User: The target is a HigA family addiction module antidote protein from Paenibacillus.

Target sequence: MSLSNQYKAGVAIPPGETIQEVIEDREITVIQLAKGIELHEELTKGLLTGKVRITPDIANRLEQFLEIGHSFWLNLERNYNETLLRLWDQNMAVNGGEGAE

Starting minibinder: SKSLKEIVREEIADLFRELAAKVSDDELIRIFRKQVFRSLDEKLAKVDEEDEDAAEKLIKILAEYKELIRQLASAIKNQQ

In silico complex, binder last:
Amino acid sequence: MSLSNQYKAGVAIPPGETIQEVIEDREITVIQLAKGIELHEELTKGLLTGKVRITPDIANRLEQFLEIGHSFWLNLERNYNETLLRLWDQNMAVNGGEGAE
Amino acid sequence: SKSLKEIVREEIADLFRELAAKVSDDELIRIFRKQVFRSLDEKLAKVDEEDEDAAEKLIKILAEYKELIRQLASAIKNQQ
Repeated sequence: MSLSNQYKAGVAIPPGETIQEVIEDREITVIQLAKGIELHEELTKGLLTGKVRITPDIANRLEQFLEIGHSFWLNLERNYNETLLRLWDQNMAVNGGEGAE
Repeated sequence: SKSLKEIVREEIADLFRELAAKVSDDELIRIFRKQVFRSLDEKLAKVDEEDEDAAEKLIKILAEYKELIRQLASAIKNQQ
């Protein structure tokens, strides 16, 4: 059930930032992550910077390597995209400016 | 004697203490706490407490971060 209904979340945590924090905390390098999730290094960097989406396949690979469930990653991706859409809609609706948080 | 910004920060800190008591994933809670407070401090820095609408802005910020924390908590709970 949706709490508060309308406190539009004006903030979001990028999932790639969370991946970065996890690997930094565990002292895993980007190269080690790329190898562990079997993804090309440039695509892995794109994942960390948000240029590459967390797909179900990538979420499963993250689960296998980091032991953090694939549904967690997919929920973060969904929450982030939904929040970005709300922020974009707010900025385009009435004010038309960069008034987002 | 506390500023409104300090009150907002303390409310968010209390929510993380409550979350830590309910969820057993210490790593993800610690990581989210770091991310959330970094984001919160950037937002709070944009509010001038001498502005007439400062309290309204800070109440809105508090509500937004409470919802963010709820979403993050749900994501942790759903991973199994």

Advisor: All structures and binding effects discussed here are computed, and none are measured.

User: I'm considering K34R+Q79M. Binder K34 forms a salt bridge with target E21, while binder Q79 hydrogen-bonds to target G69's backbone and touches F72. Better or worse than the start?

Advisor: Better; predicted binding improves. R34 pairs with target D25 as well as E21, and M79 rests against target I68, G69 and F72. Arginine suits neighboring acids and methionine a hydrophobic patch, so either could help. Both carry forward.

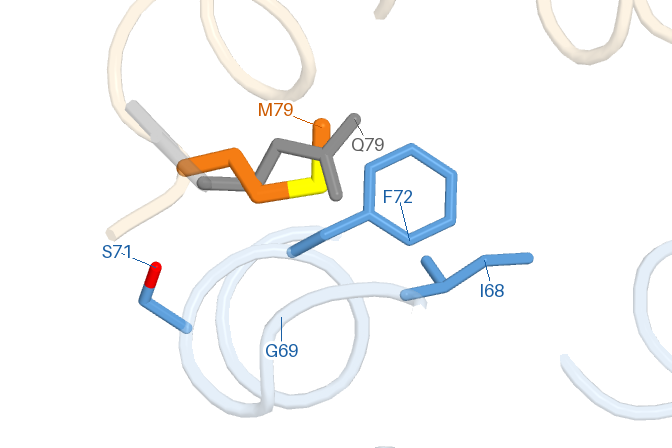
Q79M near target I68, G69 and F72, with the old side chain gray, the new orange and target residues blue. Dashes in these pictures mark polar contacts in a single prediction; only those that persist from model to model count as bonds in the text.

User: Is the Q35K+M79Y variant predicted to bind more tightly than the best design so far? Binder Q35 touches target I13 and E21 and hydrogen-bonds to E17 and T18; binder M79 covers that patch.

Advisor: No, it is predicted to bind far less tightly. Y79 keeps methionine's partners, while K35 gains a salt bridge to target E17 but loses the hydrogen bonds. Lysine may fit poorly because, unlike glutamine, it can only donate them.

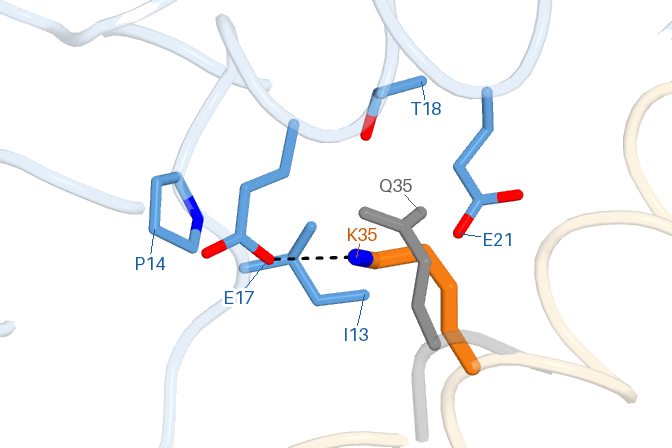
Q35K near target I13, E17, T18 and E21.

User: Which way would K43S+K46Q move predicted binding? Binder K43 only grazes target G10 and V11, and binder K46 has no stable partner.

Advisor: Probably nowhere; the prediction stays flat. S43 remains marginal and Q46 finds no partner, so neither is kept.

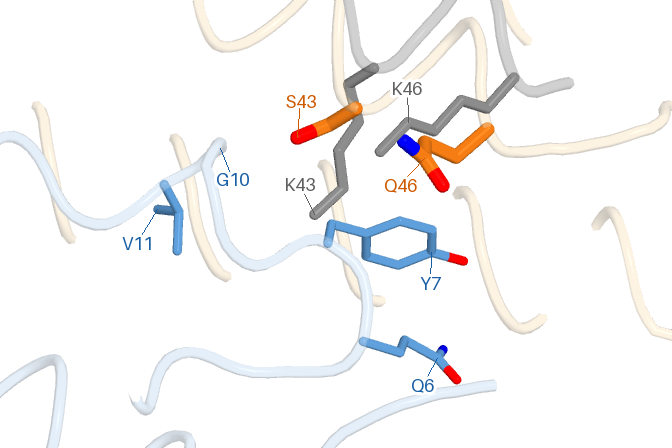
K43S+K46Q near target Q6, Y7, G10 and V11.

User: Is L19E+A45E+K46Q better or worse? None of these binder residues steadily touches the target.

Advisor: Better; modelled binding improves. E19 and E45 make no contact, but Q46 now lies against target Q6 and Y7 and hydrogen-bonds to K8's backbone. Binder K57 and I61 also reach Y7. Gripping this loop plausibly helps, although K46Q did not achieve it alongside K43S. All three mutations carry forward.

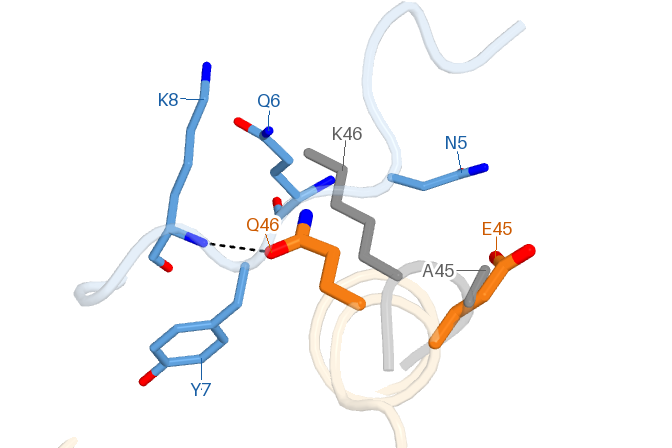
K46Q and A45E near target N5, Q6, Y7 and K8.

User: Does Y65I+L72K tighten computed binding? Binder Y65 leans on target V11, and binder L72 brushes target I13 and L76.

Advisor: No, it is predicted to loosen. I65 hardly reaches V11, K72 stays marginal, and binder F32 loses target L76. Shortening one side chain and charging another probably both disturb hydrophobic packing.

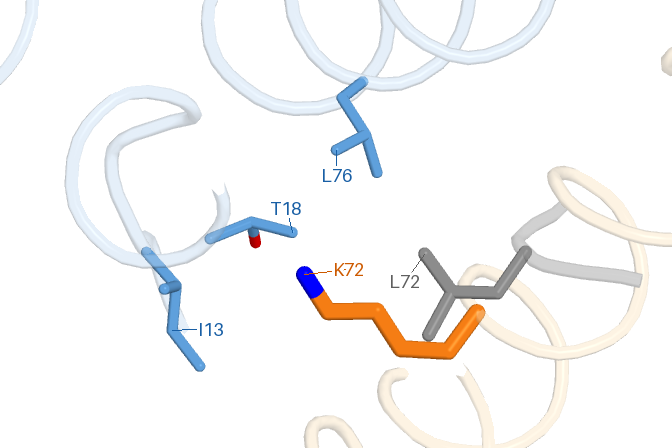
L72K near target I13, T18 and L76.

User: Where would R38Y+E64D+Q71R take the prediction? Binder R38 pairs with target E17 and E21, binder E64 hydrogen-bonds to target G10's backbone, and binder Q71 touches target N79.

Advisor: Downward, most likely. Y38 has no partner, D64 shifts to target V11, and R71 adds a salt bridge to target E82. Losing R38's charge pairing may outweigh that addition.

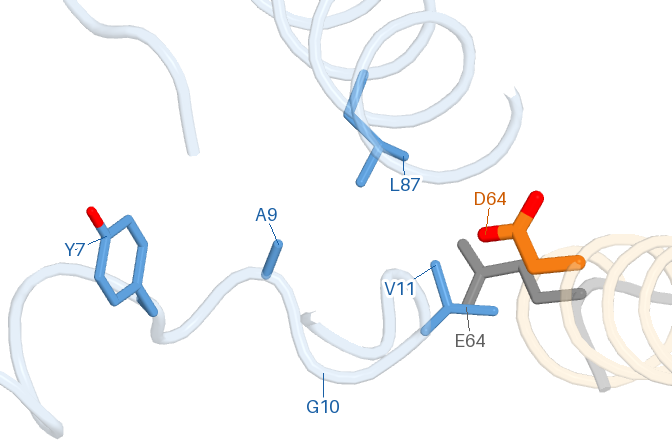
E64D near target Y7, A9, G10 and V11.

User: Better or worse with E27L+Y65Q+I69V? Binder E27 pairs with target R26, Y65 meets target V11, and I69 has no steady contact.

Advisor: Much worse; predicted binding drops sharply. L27 lies against target D25, neither Q65 nor V69 engages, and the binder shifts position. The lost salt bridge and V11 packing could both contribute.

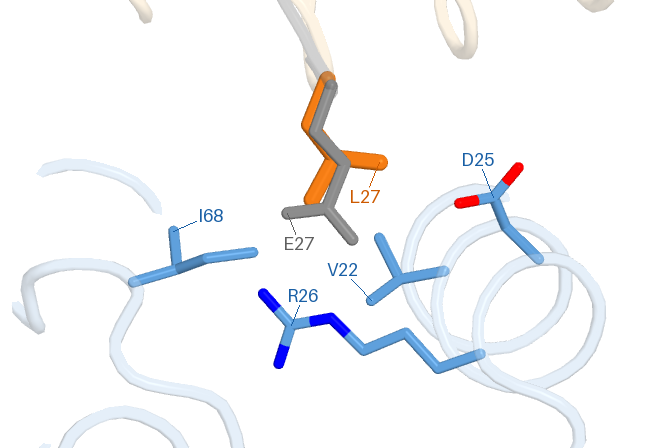
E27L near target V22, D25 and R26.

User: Is R38H+Y65M+M79Q expected to be any tighter? These binder positions hold the target's E17 and E21, its V11, and its I68, G69 and F72, respectively.

Advisor: No, it is computed to be far weaker. M65 keeps V11, but H38 loses the acids and Q79 retains only F72. Binder Q35 also slips from target E17 and T18, suggesting damage at several sites.

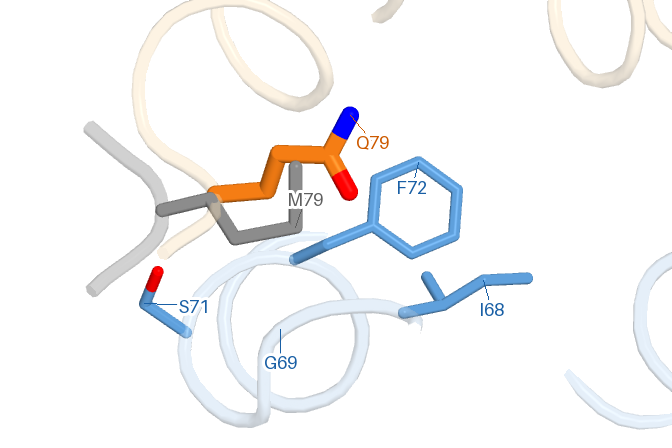
M79Q near target I68, G69 and F72.

User: How would modelled binding move with E27Q+R38Y+V47E? Binder E27 and R38 form their salt bridges, and binder V47 rests on target Y7.

Advisor: Steeply downward, most likely. Q27 still hydrogen-bonds to target R26, but Y38 and E47 touch nothing steadily, and binder R30 loses target D25. Weakened charge pairing is a plausible cause.

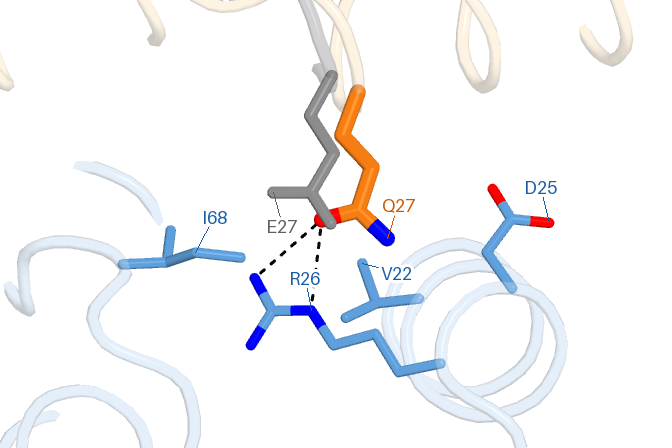
E27Q near target V22, D25 and R26.

User: Would Q35N+E64M+M79S be better or worse? Binder Q35 hydrogen-bonds to target E17 and T18, E64 to target G10, and M79 covers target I68, G69 and F72.

Advisor: Far worse in the prediction. N35 touches only target E21, M64 meets G10 without a hydrogen bond, and S79 keeps only F72. The shorter residues at 35 and 79 probably lack reach.

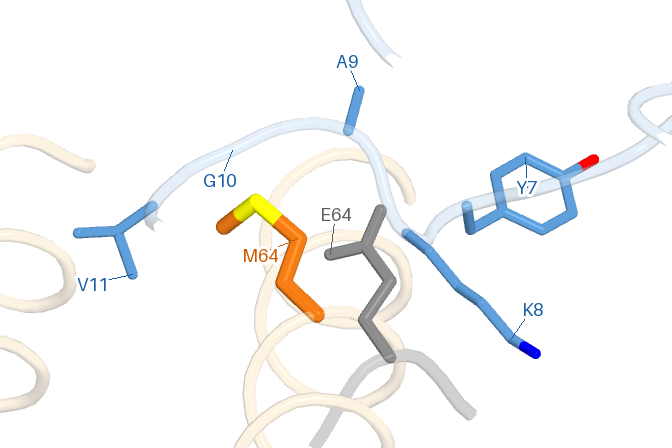
E64M near target A9, G10 and V11.

User: Is the F32R+L68Q variant predicted to bind more tightly? Binder F32 sits against target F72 and L76, and binder L68 against target V11 and I13.

Advisor: No, much less tightly, as modelled. R32 trades its packing for a hydrogen bond to target T18. Q68 keeps V11 and bonds to target T83 but loses I13. Polar contacts seem poor compensation for uncovering hydrophobic surface.

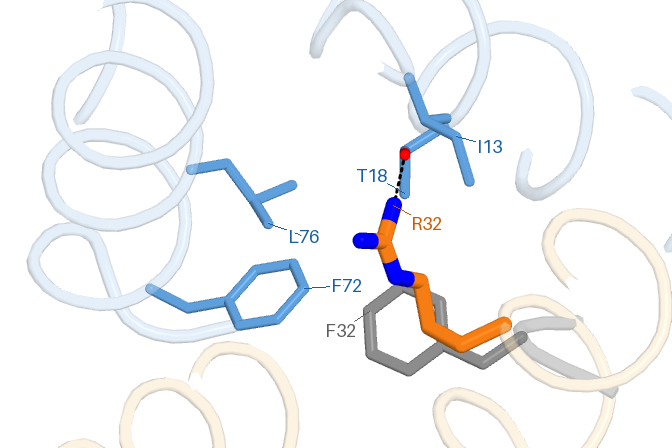
F32R near target T18, F72 and L76.

User: Which direction for K43H+Y65F? Binder K43 now touches target Y7 and hydrogen-bonds to the K8 and G10 backbone; binder Y65 contacts target V11.

Advisor: Probably neither; computed binding is about level. H43 keeps the G10 bond, and both new residues touch V11. Tyrosine's hydroxyl appears dispensable. The best design so far stands.

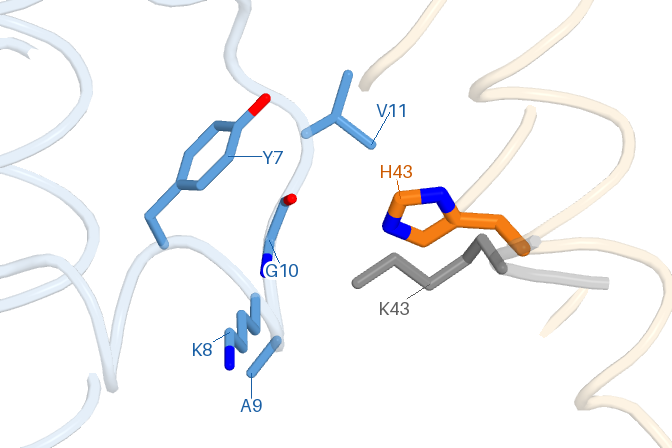
K43H near target Y7, K8, G10 and V11.

User: Is Q35N+K60W better or worse? Binder Q35 spans target I13, E17, T18 and E21, while binder K60 skims target Y7.

Advisor: Worse; predicted binding falls a long way. W60 reaches target A9 and Q90, but N35 keeps only I13 and the E17 hydrogen bond. Asparagine again looks too short, though the tryptophan could share responsibility.

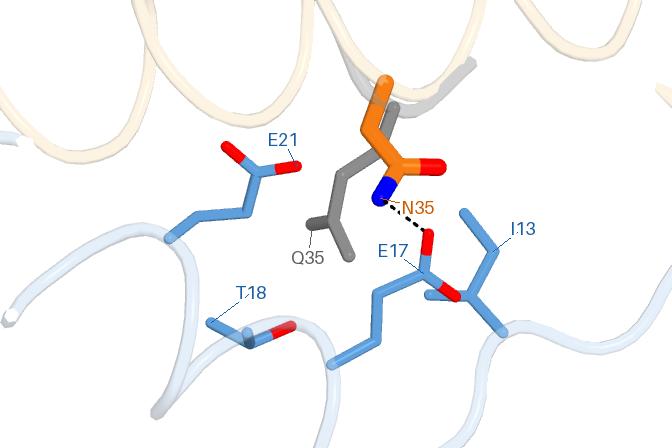
Q35N near target I13, E17, T18 and E21.

User: Does K43E+L68D tighten predicted binding? Binder K43 holds the target loop around K8, and binder L68 covers target V11 and I13.

Advisor: No, it is expected to bind far less tightly. E43 hydrogen-bonds to the target A9 and G10 backbone. D68 bonds to V11's backbone and pairs with target R86, but loses I13. Placing a carboxylate against hydrophobic residues likely costs more than it returns.

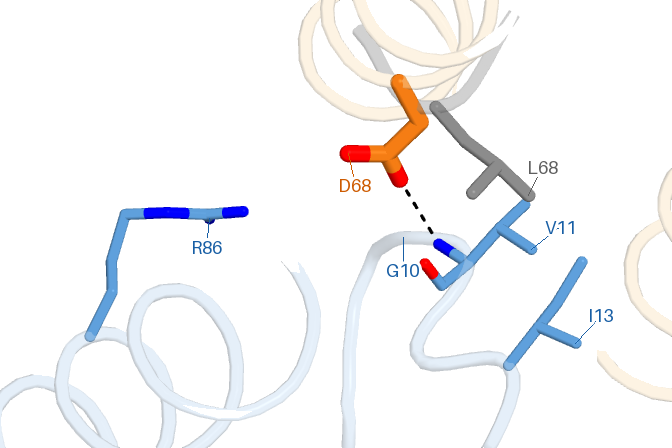
L68D near target V11, I13 and R86.

User: Where would E27L+K43S+A75V move computed binding? Binder E27 pairs with target R26, K43 holds that loop, and A75 touches target F72.

Advisor: Far downward, most likely. L27 loses the salt bridge and S43 scarcely reaches target G10. V75 adds target N75 and L76, but binder L28 loses target I68, so valine's bulk may pry the surfaces apart.

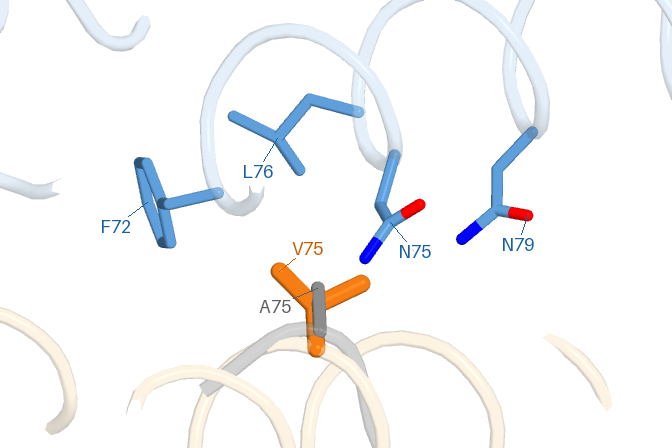
A75V near target F72, N75 and L76.

User: Better or worse with R38M+Q46N? Binder R38 pairs with target E17 and E21, and binder Q46 engages target Q6, Y7 and K8.

Advisor: Worse; modelled binding drops. Neither new residue holds a contact, and binder K57 and I61 release target Y7. Methionine lacks the charge, and asparagine probably the length.

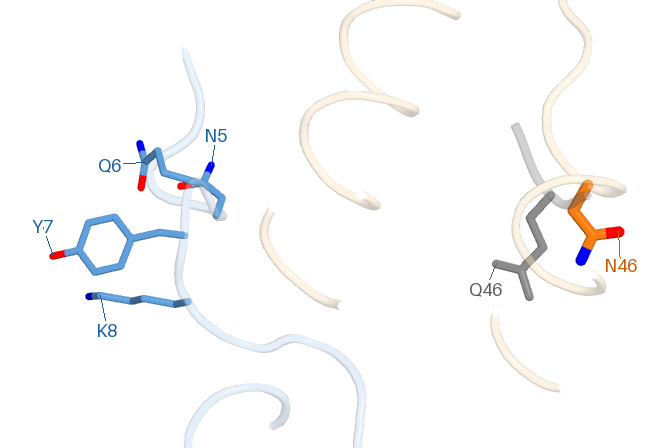
Q46N near target Q6, Y7 and K8.

User: Is L28F+E67Q+A75G expected to be tighter? Binder L28 nestles against target I68 and F72, A75 meets target F72, and E67 has no stable partner.

Advisor: No, it is predicted to be far weaker. The binder cannot be placed reliably, so contacts offer no explanation. Phenylalanine might crowd the site, or glycine destabilize the helix.

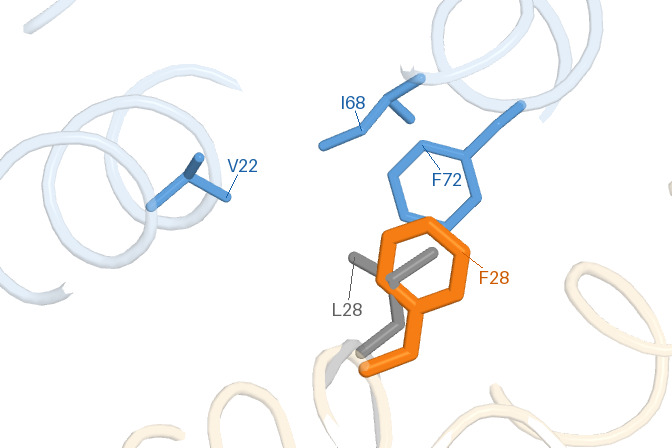
L28F near target V22, I68 and F72.

User: Which way does the prediction go with R34T+E64D? Binder R34 pairs with target E21 and D25, and binder E64 hydrogen-bonds to target G10's backbone.

Advisor: Downward, most likely. T34 only brushes E21. D64 keeps the G10 bond and adds one to target Y7, though binder K57 and I61 leave that ring. The missing salt bridges are the likelier cause.

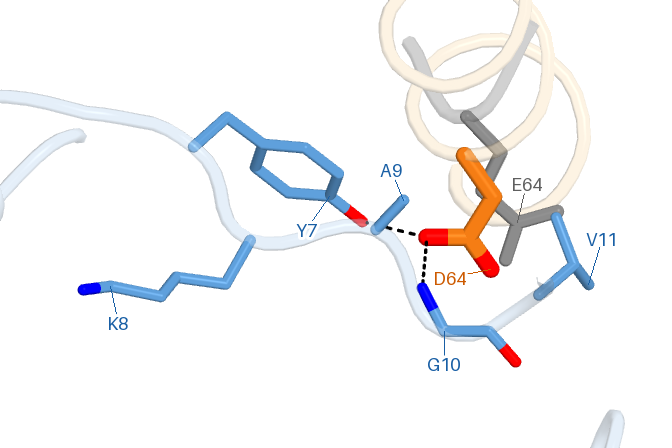
E64D near target Y7, A9 and G10.

User: Which design is best overall, and what does this target want?

Advisor: The best carries L19E+K34R+A45E+K46Q+Q79M. It is predicted to bind far better than the start, with a confidently modelled interface.

Final sequence: SKSLKEIVREEIADLFREEAAKVSDDELIRIFRRQVFRSLDEKLEQVDEEDEDAAEKLIKILAEYKELIRQLASAIKNMQ

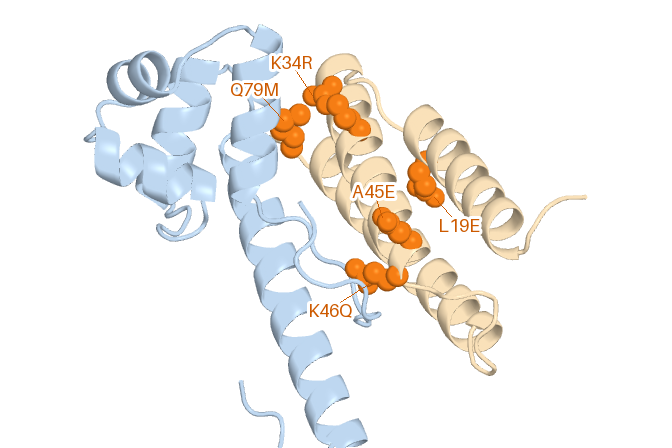
The whole final complex, with the target pale blue, the binder pale orange and side chains that differ from the start as orange spheres.

Every variant combines mutations, so single-position preferences are inferences. The predictions favor matched charges along the binder's second helix: R30, R34 and R38 facing target E17, E21 and D25, and E27 facing target R26. Among them, binder Q35 supplies an amide long enough to hydrogen-bond to target E17 and T18.

They favor hydrophobic binder residues L28, F32 and M79 around target I68, F72 and L76, I31 by target V22, and a small A75 against target F72. Target V11 and I13 suit leucine at binder position 68, with tyrosine or phenylalanine at 65. The target loop from Q6 to G10 suits backbone hydrogen bonds from binder K43, Q46 and E64, with V47, K57 and I61 around target Y7.

The predictions argue against removing the salt bridges, shortening Q35 or Q46, and putting polar residues at binder positions 32, 68 or 79, even when they offer a new hydrogen bond or charge pair.